Nanobody design against a Bacillaceae TNase-like protein

The target is a TNase-like domain-containing protein from Bacillaceae: MQPYFYNAECIGVTDGDTCTVKIDVGFGFSTIQKLRFLGVNTPERHVEGYEEATQFTEDKILNKEIIINTHKKDAFGRWLADIYYKEDDAYRSLNEDLLTNELAVVYK

The starting nanobody, numbered sequentially like the target: QVQLQESGGGLVQAGGSLRLSCAASGGVSSIIAMAWFRQAPGKAREFAAGIAVPFGVTDYEDSVKGRFTISRDNAKNTMYLQMNSLKPEDTAVYYCAAKVIYVRGGRIDLTYSYYWGKGTQVTVSS

In silico complex, binder last:
Amino acid sequence: MQPYFYNAECIGVTDGDTCTVKIDVGFGFSTIQKLRFLGVNTPERHVEGYEEATQFTEDKILNKEIIINTHKKDAFGRWLADIYYKEDDAYRSLNEDLLTNELAVVYK
Amino acid sequence: QVQLQESGGGLVQAGGSLRLSCAASGGVSSIIAMAWFRQAPGKAREFAAGIAVPFGVTDYEDSVKGRFTISRDNAKNTMYLQMNSLKPEDTAVYYCAAKVIYVRGGRIDLTYSYYWGKGTQVTVSS
Repeated sequence: MQPYFYNAECIGVTDGDTCTVKIDVGFGFSTIQKLRFLGVNTPERHVEGYEEATQFTEDKILNKEIIINTHKKDAFGRWLADIYYKEDDAYRSLNEDLLTNELAVVYK
Repeated sequence: QVQLQESGGGLVQAGGSLRLSCAASGGVSSIIAMAWFRQAPGKAREFAAGIAVPFGVTDYEDSVKGRFTISRDNAKNTMYLQMNSLKPEDTAVYYCAAKVIYVRGGRIDLTYSYYWGKGTQVTVSS
């Protein structure tokens, strides 16, 4: 498995499990990509829990530097990814935290 | 460690074409980006073209846009630079570079390393 870890900045949040990031590729260039959080599903717009999941994701990553681990592109042009954010001098998995805070369900 | 070997340089007349290759070996599974840099006589080494390995996204320095095309054969771990419509100002040593990632421990601690080839000379005569 190729270990595609990058430093990135979250520049937009679509909902609790989807965001837009500016990825530092290296060599002085970057790329803007849409990410879908791997293995989790948050409520869609107009479904109970949408605003809470979206706010949680925004609070943790919006306009912040994060670490991402990209896997593959989905059918909608989003990169399936694990999202790691820094809190209390340690990186936490946003994917896992959405589940443990009951904001998302497991999505295979 | 990653080793990079350039080839395909040489002497060519203005308006001509060359294709550079950069073969990567050693720890290649950890390469997340590759690039070509060039250094003209008396100048600083400058970015020419880059490619992000999983995304396939490319970037070019403005003076080579439309004339140079970067590509990569993932199965061979080889990057190419197709250089068309060459000009005398393209004369330089061209270096292959790779960005390699190491991930440490349970606290997610990233370490990036950059590897460079020895370079290949491209000389464009008028």

All structures and effects on binding here are computer predictions, not measurements.

What do the nanobody swaps Pro54→Leu and Val57→Thr do in CDR2?

Result: The mutant ranks better than the start, and both swaps are kept. Proline touches the target's Tyr4 and Tyr6; the longer leucine gives up Tyr6 but reaches Thr70 and Trp79. Threonine preserves valine's contact with the target's Thr31, and its hydroxyl adds a hydrogen bond. Either swap could be responsible.

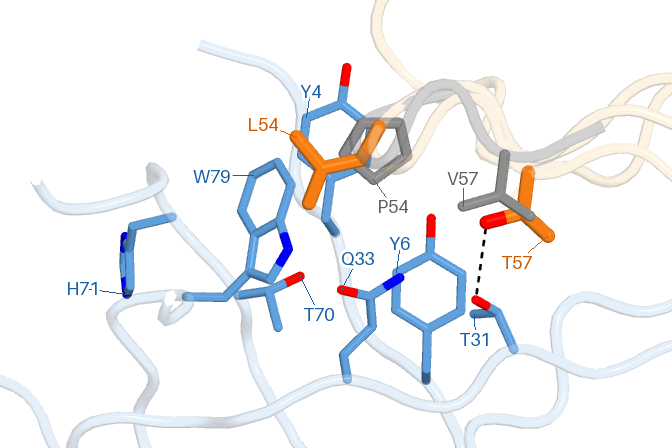
Pro54→Leu and Val57→Thr, with old side chains gray, new ones orange, and target residues including Tyr4, Thr31, Thr70 and Trp79 blue. Each close-up shows one of several predicted models, with close polar atoms joined by dashes; some don't hold up in repeat predictions, and the text doesn't count them.

How does Ala35→Ile in CDR1 fare with Thr57→Asn?

Result: The pair is predicted to be very harmful and is dropped. Asparagine hydrogen-bonds to the target's Thr31 and Gln33 but lacks threonine's close packing. Isoleucine meets the target's Phe27 as alanine does, yet the nanobody's Ala33 and Phe47 lose Phe27 and Phe29 respectively, which suggests crowding.

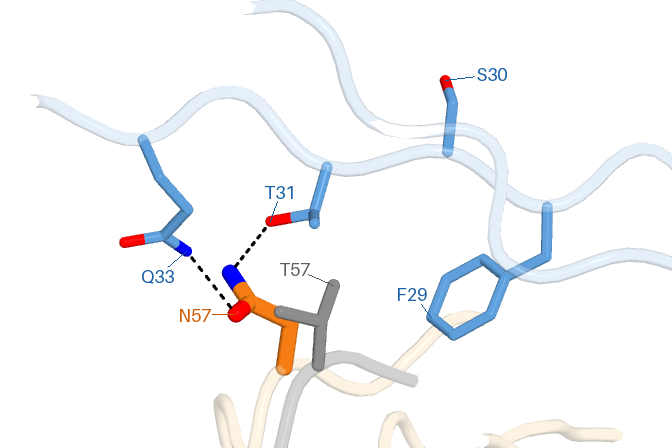
Thr57→Asn beside the target's Thr31 and Gln33.

What about Ala33→Asp in CDR1 and Tyr112→Arg in CDR3?

Result: This mutant ranks worse and is set aside. Aspartate keeps alanine's contacts with the target's Val25 and Phe27, but a charge among those nonpolar groups is probably costly. Arginine replaces tyrosine's faint contacts along the target's Phe5, Tyr6 and Asn7 with a hydrogen bond to Asn7.

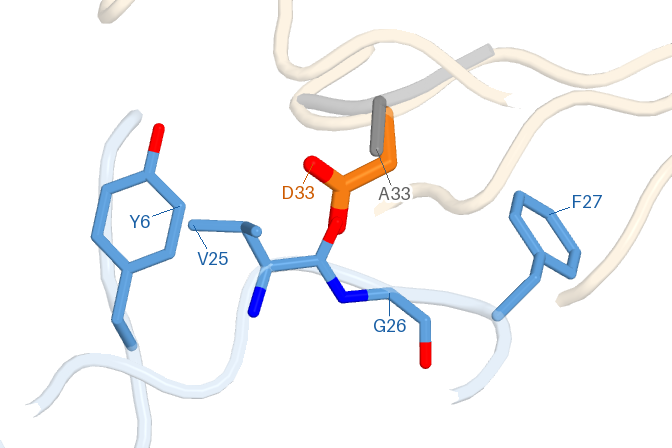
Ala33→Asp near the target's Val25, Gly26 and Phe27.

What follows from Gly50→Lys in CDR2 and Leu110→Ala in CDR3?

Result: Predicted binding is much weaker, so neither stays. Glycine only grazes the target's Phe29, while lysine presses against it and hydrogen-bonds to the Phe27 backbone; the nanobody's Phe47 meanwhile loses Phe27. Alanine is too short to retain leucine's hydrophobic contacts with the target's Phe5 and Ile67.

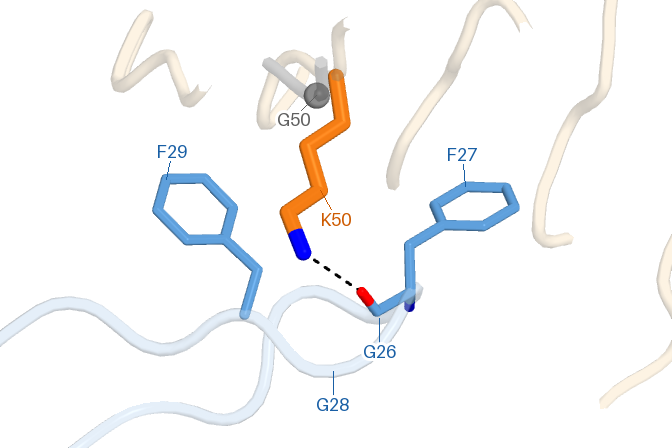
Gly50→Lys by the target's Phe27 and Phe29.

Do Ile51→Leu in CDR2 and Ile101→Thr in CDR3 matter?

Result: The ranking hardly moves, and the best design so far stands. Either side chain at 51 only skims the target near Phe29. Threonine gives up isoleucine's contact with the target's Pro3 and just brushes Phe5, so that Pro3 contact seems dispensable.

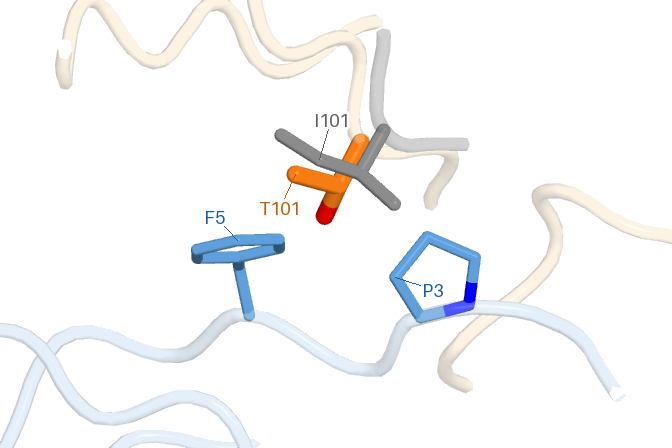
Ile101→Thr with the target's Pro3 and Phe5.

How do Ile101→Val and Tyr112→Phe affect CDR3?

Result: By the model, this mutant is more likely to bind, and it becomes the best design so far. Valine loosens the contact with the target's Pro3. Phenylalanine settles against the target's Phe5, Tyr6 and Asn7, which tyrosine only grazes. Removing the hydroxyl may let the ring sit closer, though neither swap is tested alone.

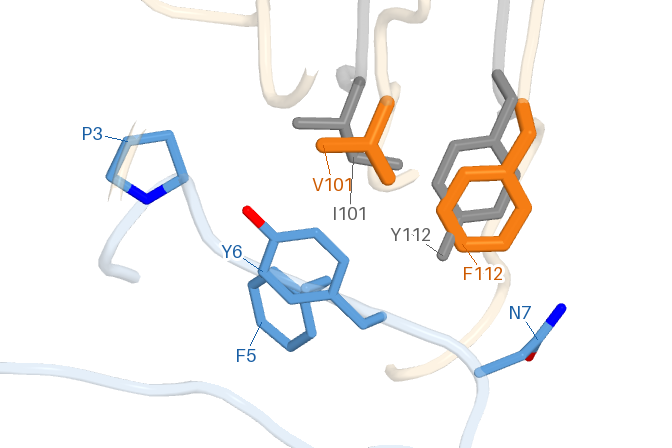
Tyr112→Phe and Ile101→Val along the target's Pro3, Phe5, Tyr6 and Asn7.

What happens with Leu110→Ile and Ser113→Asp, also in CDR3?

Result: The swaps are predicted to be harmless but bring no gain, and are not kept. Isoleucine, as large and hydrophobic as leucine, covers the same Phe5 and Ile67 on the target. Neither serine nor aspartate at 113 makes a lasting contact.

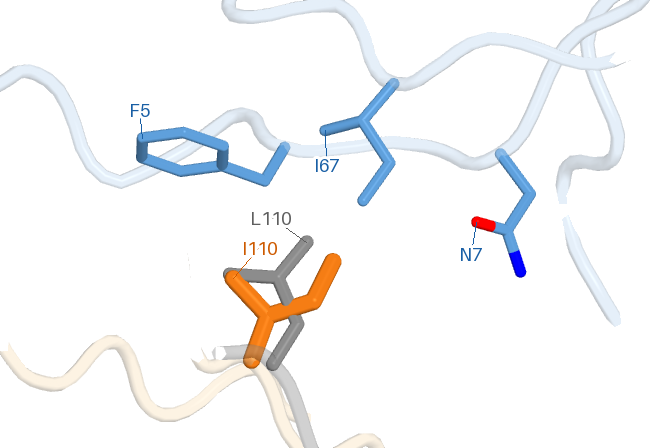
Leu110→Ile next to the target's Phe5 and Ile67.

What is the effect of Val53→Thr and Thr57→Pro in CDR2?

Result: The mutant is predicted to bind more weakly and is discarded. Threonine at 53 touches the target's Tyr4 as valine does. Proline has no hydroxyl and loses both the hydrogen bond and the packing with the target's Thr31, the likelier cause.

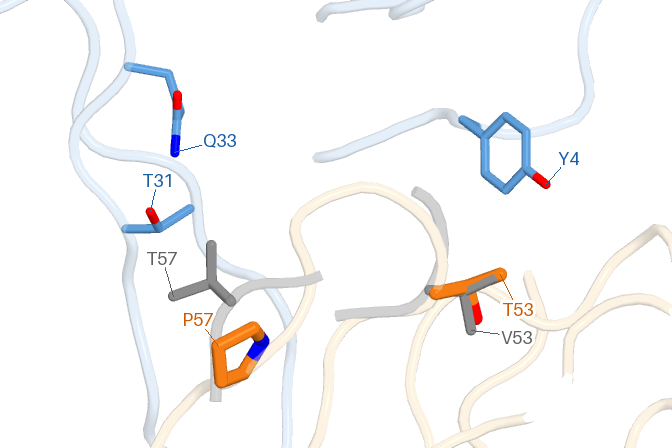
Thr57→Pro and Val53→Thr near the target's Tyr4, Thr31 and Gln33.

How does Ile32→Leu in CDR1 combine with Lys99→Glu in CDR3?

Result: It ranks about level with the best design so far, which stays. Leucine still meets the target's Tyr4 and Tyr6, but the backbone hydrogen bond to Tyr6 goes. Glutamate keeps lysine's contact with the target's Phe27 and hydrogen-bonds to the Gly26 backbone, so a positive charge appears unnecessary here.

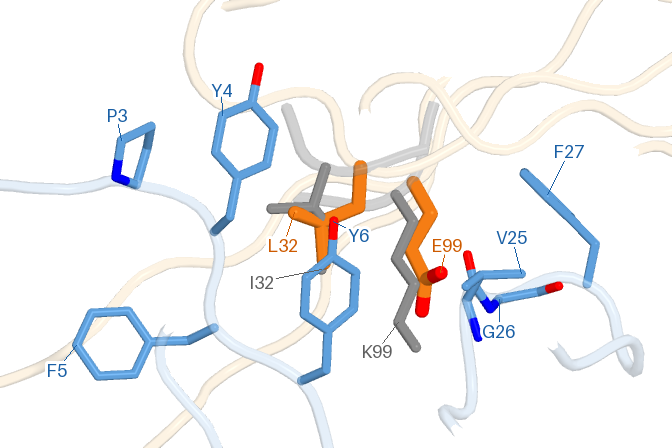
Ile32→Leu and Lys99→Glu with the target's Tyr4, Tyr6, Gly26 and Phe27.

What do Ile32→Val and Leu54→Phe do?

Result: The pair is predicted to be harmful and is left behind. Valine retains isoleucine's contacts. Phenylalanine adds the target's Tyr6 and His71 to leucine's partners, but the nanobody's Phe55, Ile108 and Phe112 lose the target's Thr31, Tyr91 and Tyr6 respectively. The larger ring may shift the binder.

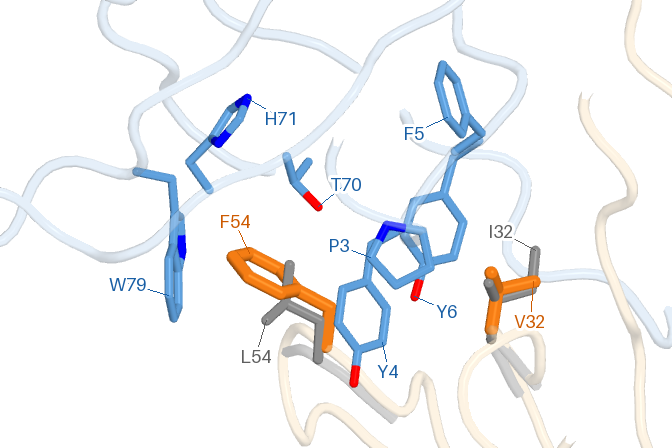
Leu54→Phe and Ile32→Val among the target's Tyr4, Tyr6, His71 and Trp79.

What if Leu54→Pro and Val101→Ile restore two starting residues?

Result: The mutant ranks far worse, so leucine and valine remain. Proline trades the target's Thr70 for Tyr6, and the nanobody's Phe112 loses Tyr6. Isoleucine rests on the target's Phe5 more firmly than valine. Leucine seems the better fit at 54, but these modest changes do not explain so large a drop.

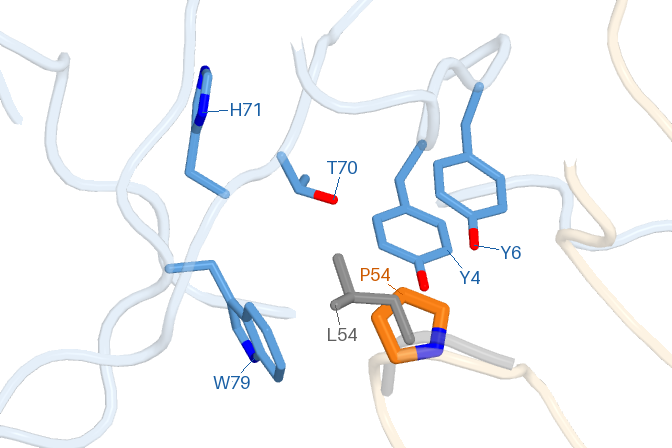
Leu54→Pro facing the target's Tyr4, Tyr6, Thr70 and Trp79.

How does Gly50→Lys behave alongside Asp59→Asn in CDR2?

Result: The model finds binding far less likely, and both are rejected. Asparagine keeps aspartate's contact with the target's Phe29. Lysine again bonds to the target's Phe27 backbone and leans on Phe29, and the nanobody's Phe47 again loses Phe27. Lysine probably takes up space those target rings need.

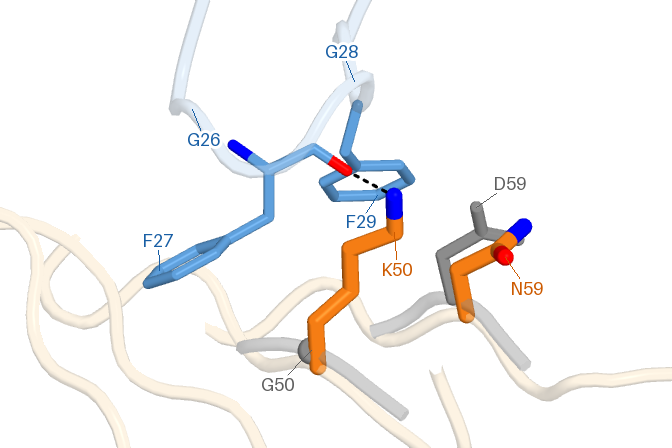
Gly50→Lys and Asp59→Asn around the target's Phe27 and Phe29.

What comes of Ser29→Leu in CDR1 and Ala98→Ser in CDR3?

Result: The prediction is essentially unchanged, and neither is adopted. Serine at 29 brushes the target's Pro3, and leucine adds only a faint touch on Gln2. Position 98 stays at the fringe of the target's Phe27.

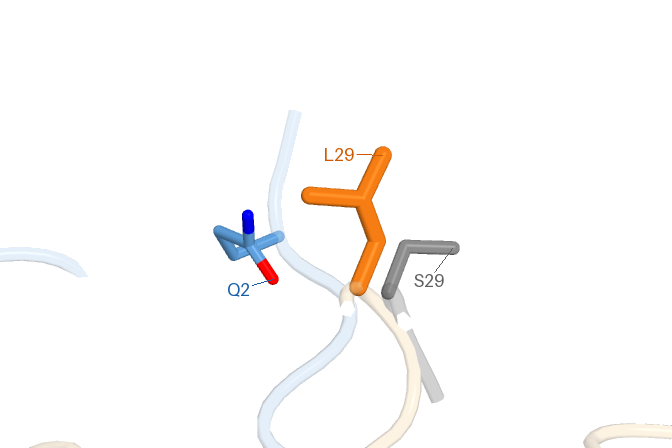
Ser29→Leu near the target's Gln2.

And Ser29→Arg with the same Ala98→Ser?

Result: This mutant ranks about the same as the best design so far, which is retained. Arginine, like serine, only grazes the target's Pro3, and position 98 still skims Phe27. Position 29 seems too peripheral for its chemistry to matter.

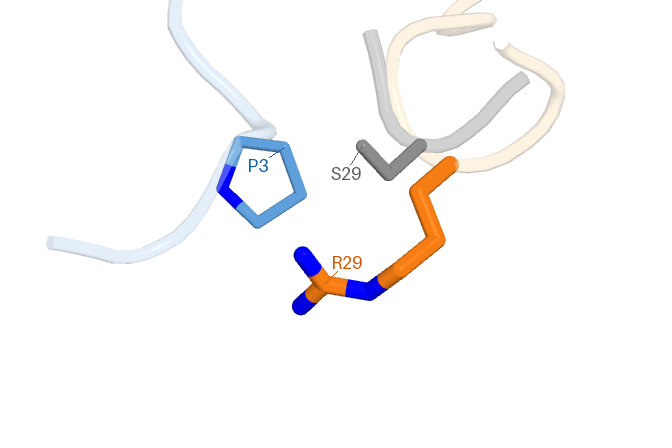
Ser29→Arg beside the target's Pro3.

How do Gly50→Ser and Leu54→Phe fare together?

Result: They are predicted to bind much more weakly and are dropped. Phenylalanine again adds the target's Tyr6 and His71. Serine, like glycine, scarcely reaches the target's Phe29, yet the nanobody's Phe47 loses Phe27, as it does with lysine at 50. Even a small side chain may be too much there, although Phe54 could share the blame.

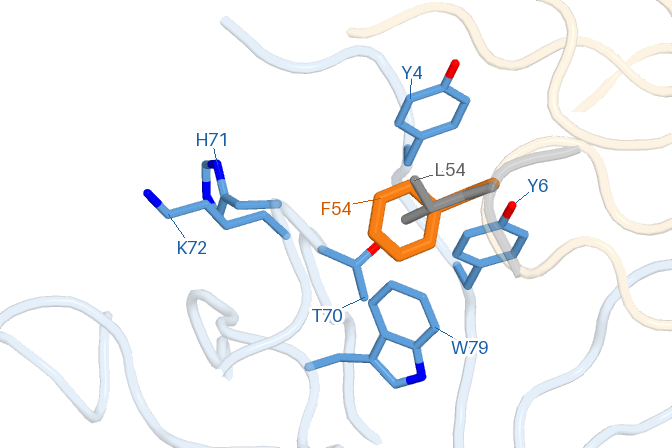
Leu54→Phe with the target's Tyr4, Tyr6, Thr70, His71 and Trp79.

What about Ala33→Ser in CDR1 and Tyr114→Asp in CDR3?

Result: The pair is predicted to be helpful and is carried forward. Serine loses alanine's contact with the target's Phe27 but stays against Val25 and hydrogen-bonds to its backbone. A small, neutral hydroxyl can donate that bond without burying a charge as aspartate would. Aspartate at 114 gives up most of tyrosine's contact with the target's Phe27, so serine is the more apparent, though unproven, source of the gain.

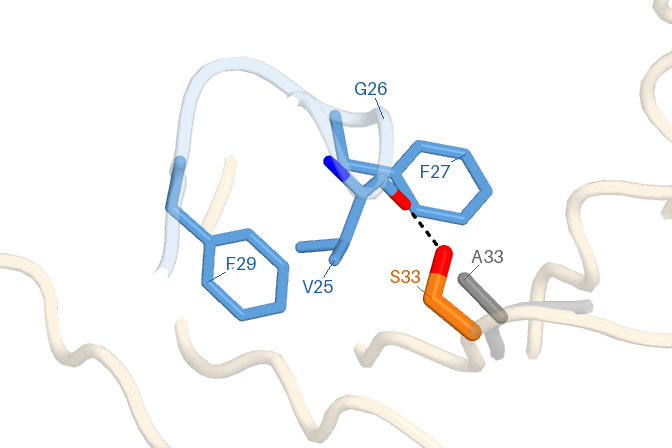
Ala33→Ser by the target's Val25, Gly26 and Phe27.

What do Ala35→Ile and Gly50→Asp do together?

Result: The mutant ranks far worse and is not kept. The model cannot place it reliably on the target, so its contacts are unknown. Alanine and glycine lie beside the target's Phe27 and Phe29, and enlarging both plausibly leaves those rings too little room.

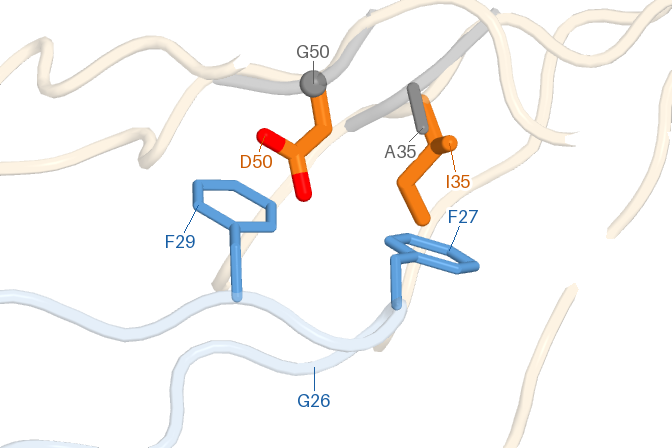
Ala35→Ile and Gly50→Asp laid onto the earlier design's pose, with the target's Gly26, Phe27 and Phe29.

The best design overall carries Ala33→Ser, Pro54→Leu, Val57→Thr, Ile101→Val, Tyr112→Phe and Tyr114→Asp. It ranks far better than the start, with a confidently predicted interface.

Its sequence is: QVQLQESGGGLVQAGGSLRLSCAASGGVSSIISMAWFRQAPGKAREFAAGIAVLFGTTDYEDSVKGRFTISRDNAKNTMYLQMNSLKPEDTAVYYCAAKVVYVRGGRIDLTFSDYWGKGTQVTVSS

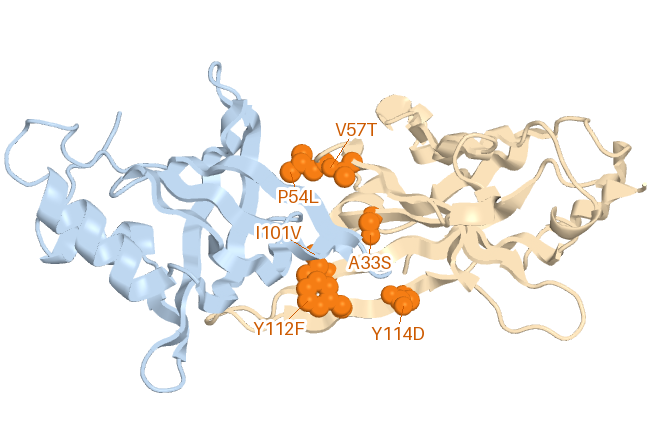
The final complex, with the target pale blue, the nanobody pale orange and side chains that differ from the start as orange spheres.

What does this target want from a binder?

The predictions favor a largely hydrophobic surface with room for the target's Phe27 and Phe29. The nanobody's Ala35, Phe37, Phe47, Ala97 and Lys99 surround Phe27, while Gly50 leaves space beside Phe29. Small, neutral Ser33 bonds to the target's Val25 backbone.

In CDR2, Phe55 spans the target's Tyr6, Ile23, Val25 and Trp79, among others, though it is never varied. Medium-sized, aliphatic Leu54 is favored against the target's Tyr4 and Trp79, and Thr57 offers both packing and a hydrogen bond to its Thr31. In CDR1, leucine or isoleucine at 32 suits the target's Tyr6.

In CDR3, the predictions favor leucine or isoleucine at 110 over the target's Phe5 and Ile67, and phenylalanine at 112 against its Asn7. The nanobody's Val101, Val103 and Ile108 extend this hydrophobic patch.

Since swaps always come in pairs, the warnings are inferences: avoid any side chain at 50, bulk at 35, aspartate at 33, proline or phenylalanine at 54, proline or asparagine at 57, alanine at 110 and arginine at 112. Extra contacts or hydrogen bonds do not by themselves improve predicted binding, especially when neighboring residues lose theirs.